User: The target is the Rieske iron-sulfur subunit of the cytochrome bc1 complex, and the binder is an antibody Fv.

Target: METVPTGSPTARRRTVLRGAALASVAGTGLAACSTDGDGGKTPATPTAPVDLGAETEVPKGGAKLYRDANVVVSRSEDGALKAFSTICTHAGCALNKLSGTTLTCPCHGSEFDARTGKVLQAPATEPLHTLSVEAKDGRIVAGPKA

Starting Fv: VH: EVQLQESGPSLVKPSQTLSLTCSVTGDSDTGDLYSWIRKFPGNKLEYMGYIFSDGNAKYHPSLKSRISITRDTSKNQHYLQLSSVTTEDTATYYCANGFPVYWGEGTLVTVSA VL: DIVLTQSPATLSVTPGDSVSLSCRASQSVDSNLHWYQQKSHESPRLLIKYADELASGIPSRFSGSGSGTDFTLSINSVETEDFGMYFCQQDYGKLYTFGGGTKLEIK

In silico complex, binder last:
């Protein structure tokens, strides 16, 4: 009694261009090989609304990092909320440290401003992806922009 | 998971340079940052510095003139150099990975004439 | 320099007791405070990350709380394997420091 479960397909990167079966090994150019991204959790920006918890957890002038959701939420001095994806724009690592309003990437040390999403320290060059955010019934809900 | 193993001399004479190697195997879920931390007799811990995969290193200011942390990504190794050692540099030295810290096995280094 | 002051320096308890260990920072570190356990002849291991998040593989009898300057590590019903040193560590900003440690020992 053997069953071969049809497991979930390994996440495949979209672009694997397999050229014709020409084995040109005469010395030199190395084609990049595709690499299977096996089984692990790849941090991702939310694609649907996420309830992050009580809005009182983000004080005026402050920010809170929601590591499980890959979101940072900040509140301006006048009370307005902003949210950004905490997927680093350099290499896709999750930003896991928030010190005041400065986010730090553990992979290469890029830094971002949690209030604006702007880069504060290289190697990243692009700002964080902006998310929608609102307070609803005293809870913070963030998600993709409409 | 990542495994971290320190190697190098267990005895160094004053004024010499202490050189340690950290060998890394396995995969880290906590990022590509590696650190050196030491524990003195009496249980005092000091975070000496860290290096990211691009070679960018940061050092504790009190050590900045004597410390160098480097890496060789092809060997998956990281190195500590601490120059002009004195007996006050006697400690167990750990390499470590990530924020927060995941620790290697540690190696005792004694600085003695 | 952010100084982390741990108290008490030594805590003598009987297995089964519940205990709390204190770490106080000289200035706010937000939630950038982590706890490590080090048993004799072993490397430290991560117990609690970011003040209150239990690290992978750590028993649920361990918990952490606090933010800003005052932090607590709690052990509910201490087991014999829990005796050893406990250190807090902050990584706020770029200059990281450790507390002086608390020794948890059998009464």

Where is the site?

Reply: It spans target residues N96 to G100 and T104 to E111, along with R67 and Q121 to P123. Structures and outcomes here are computed rather than measured, with each effect judged by comparing predicted interfaces.

Binder residues carry HC or LC, for heavy or light chain, and unprefixed residues are the target's. Numbering is sequential along each chain. Each variant is compared with the parent sequence, the best design so far.

User: What does HC N56R do?

Reply: Predicted binding is reduced. In CDR-H2, the asparagine has no lasting contact, while arginine hydrogen-bonds to the H108 backbone and the pose shifts. That added bond does not explain the decline.

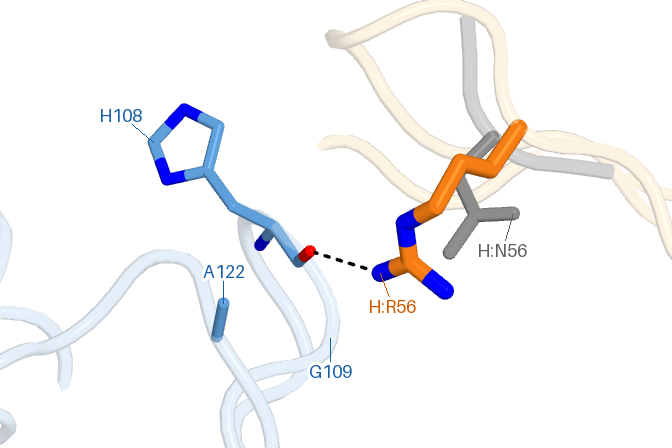
HC N56R near H108, G109 and A122, with the old side chain gray, the new one orange and target residues blue. In every panel, a dashed line is a polar contact in that particular model; some don't hold up in repeat predictions, and the text doesn't count them.

User: And HC S53G, in the same loop?

Reply: The modelled interface improves, and this variant becomes the parent sequence. Serine hydrogen-bonds to H108 and the C107 backbone, whereas glycine bonds to C107 backbone to backbone. Removing the side chain may let the loops fit more closely.

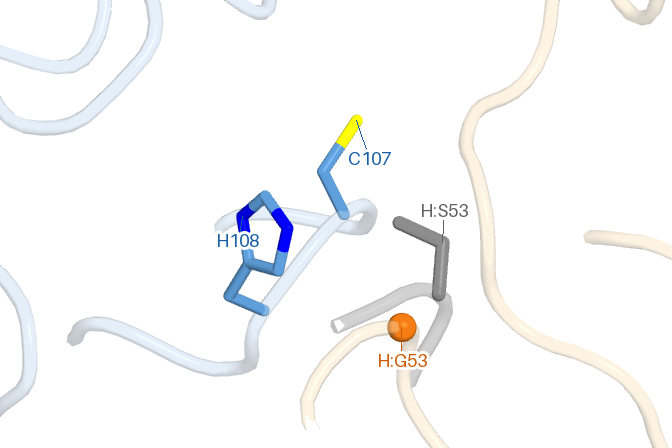
HC S53G beside target C107 and H108.

User: What about HC G31S?

Reply: Predicted binding is essentially unchanged, so glycine stays. It only grazes P106 and C107 from CDR-H1. Serine adds a hydrogen bond to the P106 backbone, without evident benefit.

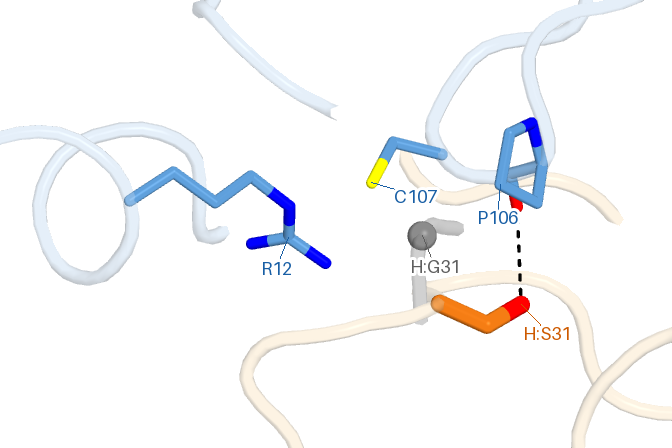
HC G31S with target R12, P106 and C107.

User: How does HC G53D fare?

Reply: It is predicted to bind far worse. Aspartate loses the C107 backbone bond and merely brushes H108. As the pose moves, bonds from HC L33 to P106 and HC F99 to N96 also disappear, suggesting little room here for a charged side chain.

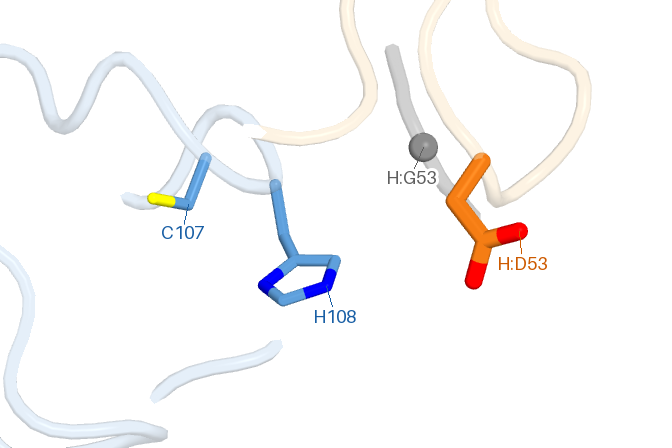
HC G53D beside target C107 and H108.

User: What happens with LC N32T?

Reply: The modelled interface deteriorates sharply. This CDR-L1 asparagine hydrogen-bonds to the L98 backbone, while threonine only skims K97 and L98, perhaps because it is shorter and branched. HC F99 also loses hold of N96 and K97.

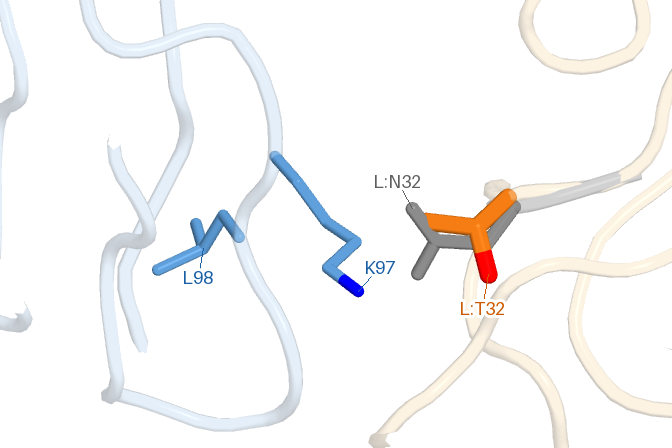
LC N32T near target K97 and L98, with the old binder laid onto the new pose.

User: And LC Y92W with LC Y96K?

Reply: This is a far poorer predicted binder. In the parent's CDR-L3, LC Y92 rests against S99 and LC Y96 hydrogen-bonds to K97. The variant cannot be placed reliably. Lysine might repel K97, but neither mutation is isolated.

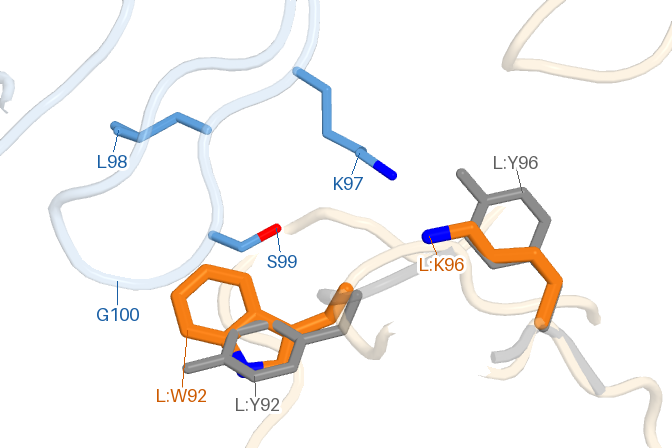
LC Y92W and LC Y96K laid onto the parent's pose, near target K97 to G100.

User: What about HC G31S, HC D32N and LC Y50E together?

Reply: Predicted binding is reduced. HC S31 lies against P106, and HC N32 keeps the aspartate's C107 contact but loses its P106 backbone bond. In CDR-L2, LC E50 gains a salt bridge with R67 but lacks the tyrosine's bond to the N96 backbone. The lost bonds may outweigh the new charge pair.

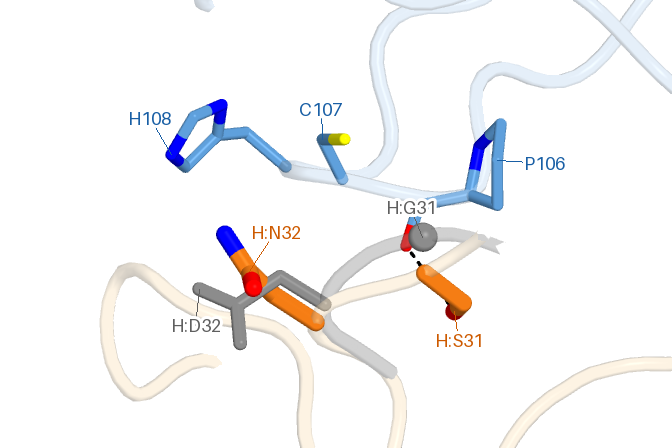
HC D32N and HC G31S with target P106, C107 and H108.

User: How about combining HC D54S, HC N56R and LC G93D?

Reply: The variant is predicted to bind better, and all three mutations are carried forward. HC S54 keeps the aspartate's H108 packing and adds a bond to that residue's backbone. HC R56 bonds to the G109 backbone and lies against G109 and Q121. LC D93 loses glycine's backbone bonds to K97 and S99, while LC N32 and LC Y92 gain bonds to S99.

Since HC N56R alone lowers predicted binding in the starting design, its value may depend on its neighbours.

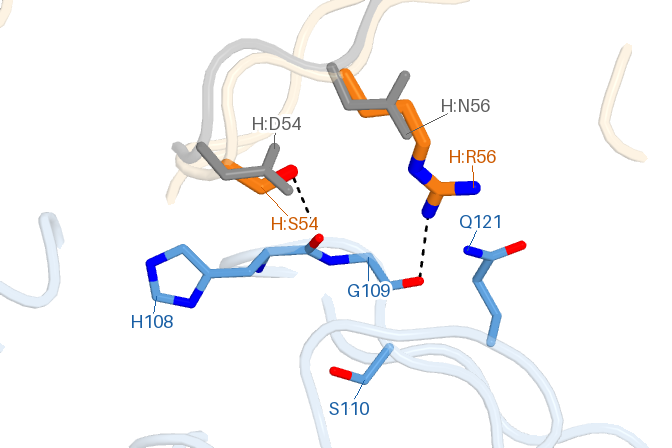
HC N56R and HC D54S near target H108, G109 and Q121, with the old binder laid onto the new pose.

User: What do HC L33M and LC D30E do?

Reply: Predicted binding is improved, so both join the parent sequence. As before, HC position 33 bonds to the P106 backbone and LC position 30 to the G100 backbone. The pose shifts and LC N32 loses its S99 bond, leaving the gain unexplained by contacts.

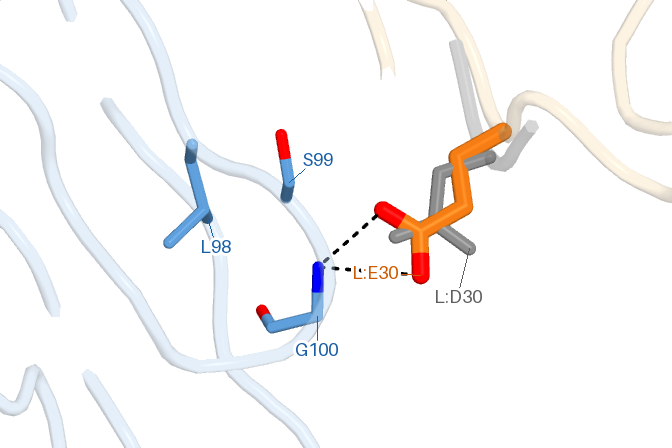
LC D30E beside target L98, S99 and G100.

User: And HC F52L, HC S54P and LC D91G?

Reply: Predicted binding is greatly reduced. HC F52 packs against P106, H108 and G109, whereas leucine hardly reaches G109. Proline has no hydrogen-bond donor and loses the H108 bond. LC G91 retains the backbone bond to K97, so suspicion falls on the HC mutations, without proof.

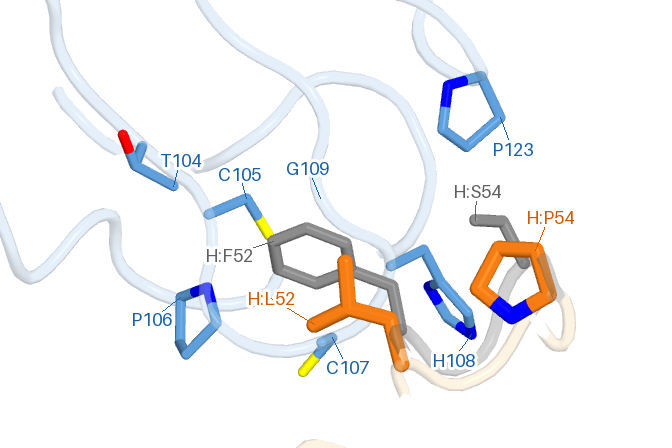
HC F52L and HC S54P with target T104 to G109 and P123.

User: What about HC S54N alone?

Reply: It is a poorer predicted binder. Asparagine still touches H108 but loses serine's hydrogen bond and P123 contact, and HC R56 stops packing against G109 and Q121. The smaller hydroxyl side chain probably fits better.

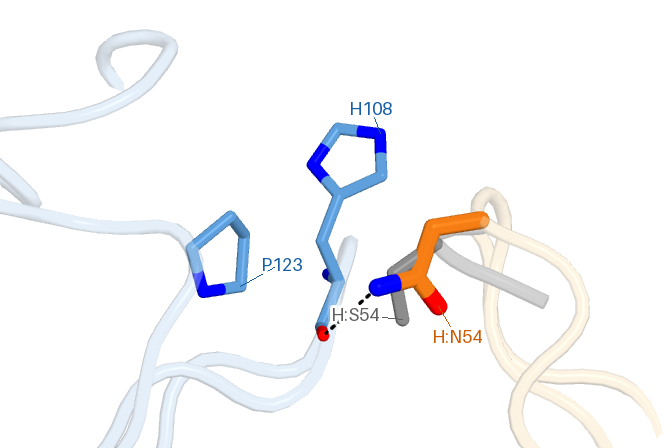
HC S54N beside target H108 and P123.

User: How does HC D29Q compare?

Reply: Predicted binding stays about level, and the mutation is not kept. The CDR-H1 aspartate has no stable partner and glutamine only grazes K41, consistent with a peripheral position.

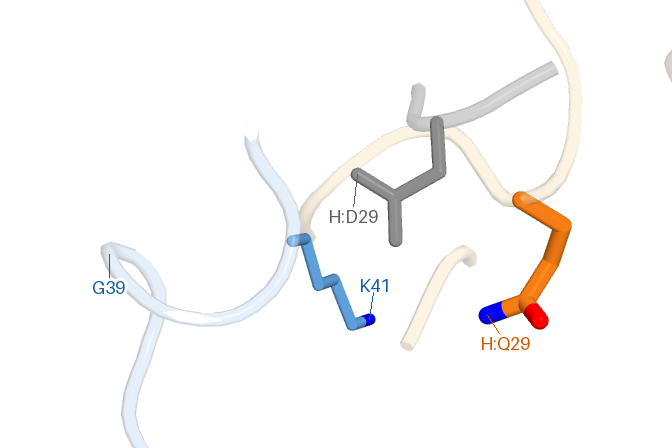
HC D29Q near target G39 and K41.

User: And HC F52E with HC F99M?

Reply: The pair is predicted to bind much worse, with no dependable placement on the target. It removes the ring covering P106, H108 and G109, plus the CDR-H3 ring against N96, K97, T104 and P106. Lost aromatic packing is a plausible cause, though each mutation's share is unknown.

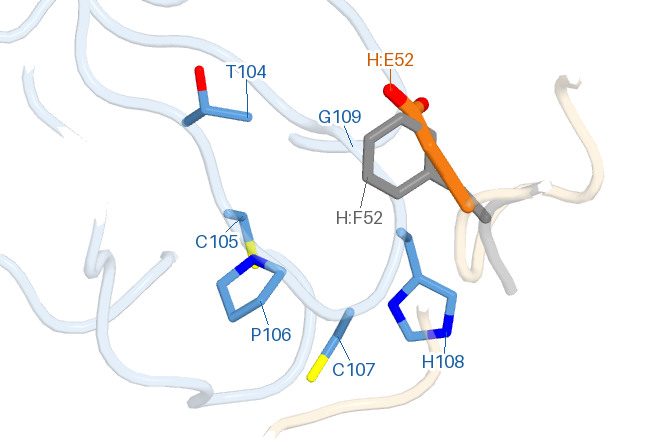
HC F52E laid onto the parent's pose, beside target T104 to G109.

User: What follows from HC R56S and LC D91T?

Reply: The modelled interface deteriorates greatly. Serine replaces none of arginine's packing or its bonds to the G109 and A122 backbones. LC T91 keeps the backbone bond to K97, but HC F99 loses N96 and K97. Either mutation could contribute.

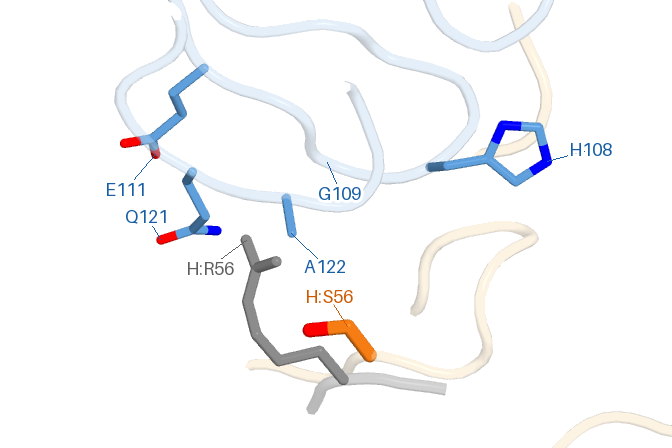
HC R56S with target H108, G109, E111, Q121 and A122.

User: What about HC S54A with LC Y50K?

Reply: Predicted binding is sharply reduced, and the Fv adopts a different pose. Alanine loses H108 and P123, while lysine trades the tyrosine's R67 and N96 contacts for a bond to the H90 backbone. Both the missing serine hydroxyl and repulsion from R67 may matter.

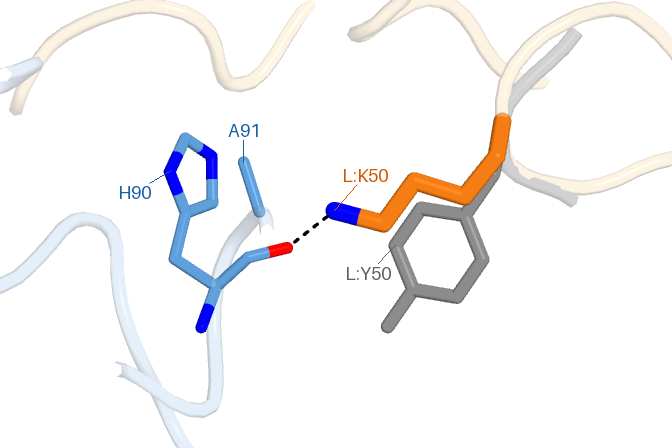
LC Y50K near target H90 and A91, with the old binder laid onto the new pose.

User: And HC D32S?

Reply: Predicted binding is roughly unchanged, so aspartate remains. Serine gives up the P106 backbone bond and C107 packing, only brushing those residues. That bond thus seems dispensable here, which cautions against blaming it for the result of the HC D32N combination.

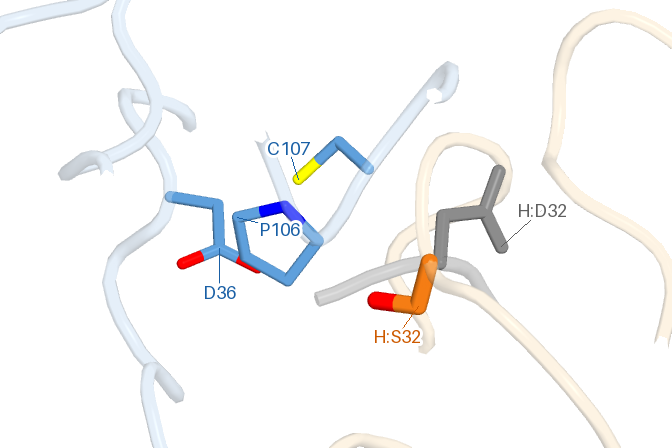
HC D32S near target D36, P106 and C107, with the old binder laid onto the new pose.

User: How do HC D29N, HC S54Y and LC D93E fare?

Reply: Together they are predicted to bind worse. HC position 29 still lacks a stable contact, and LC position 93 still just skims K97. Tyrosine keeps the H108 and P123 packing and adds packing and a hydrogen bond with H90. However, it loses serine's bond to the H108 backbone, which may matter more.

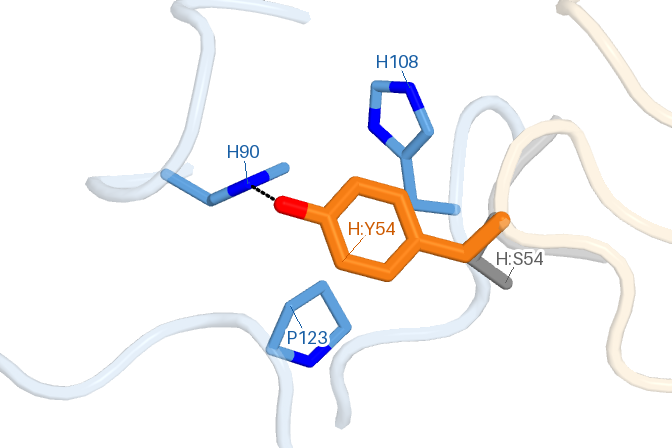
HC S54Y near target H90, H108 and P123, with the old binder laid onto the new pose.

User: Which design is best overall?

Reply: The one carrying HC L33M, HC S53G, HC D54S, HC N56R, LC D30E and LC G93D. It is a far better predicted binder than the start, with a confidently modelled interface.

Final Fv: VH: EVQLQESGPSLVKPSQTLSLTCSVTGDSDTGDMYSWIRKFPGNKLEYMGYIFGSGRAKYHPSLKSRISITRDTSKNQHYLQLSSVTTEDTATYYCANGFPVYWGEGTLVTVSA VL: DIVLTQSPATLSVTPGDSVSLSCRASQSVESNLHWYQQKSHESPRLLIKYADELASGIPSRFSGSGSGTDFTLSINSVETEDFGMYFCQQDYDKLYTFGGGTKLEIK

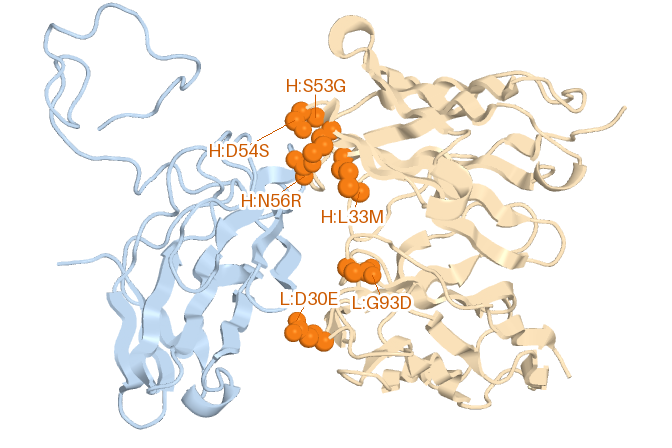
The final complex, with the target pale blue, the binder pale orange and side chains that differ from the start as orange spheres.

User: What does this target want from a binder?

Reply: The predictions favor hydrogen bonds to the target's backbone, supported by aromatic packing. Around P106 to G109, that means glycine at HC 53, a small hydroxyl at HC 54 and, in that setting, a long arginine at HC 56. The rings of HC F52 and HC F99 supply packing, though they are only varied in combinations.

On the other chain, the predictions favor the LC N32 amide against L98. The best design also places LC Y50 and acidic LC E53 at R67, LC Y92 at S99, LC Y96 at K97, LC E30 at G100 and basic LC K94 at E111.

They argue against aspartate at HC 53, threonine at LC 32 and replacing serine at HC 54. Less certainly, they disfavor removing the phenylalanines or placing lysine opposite R67 or K97.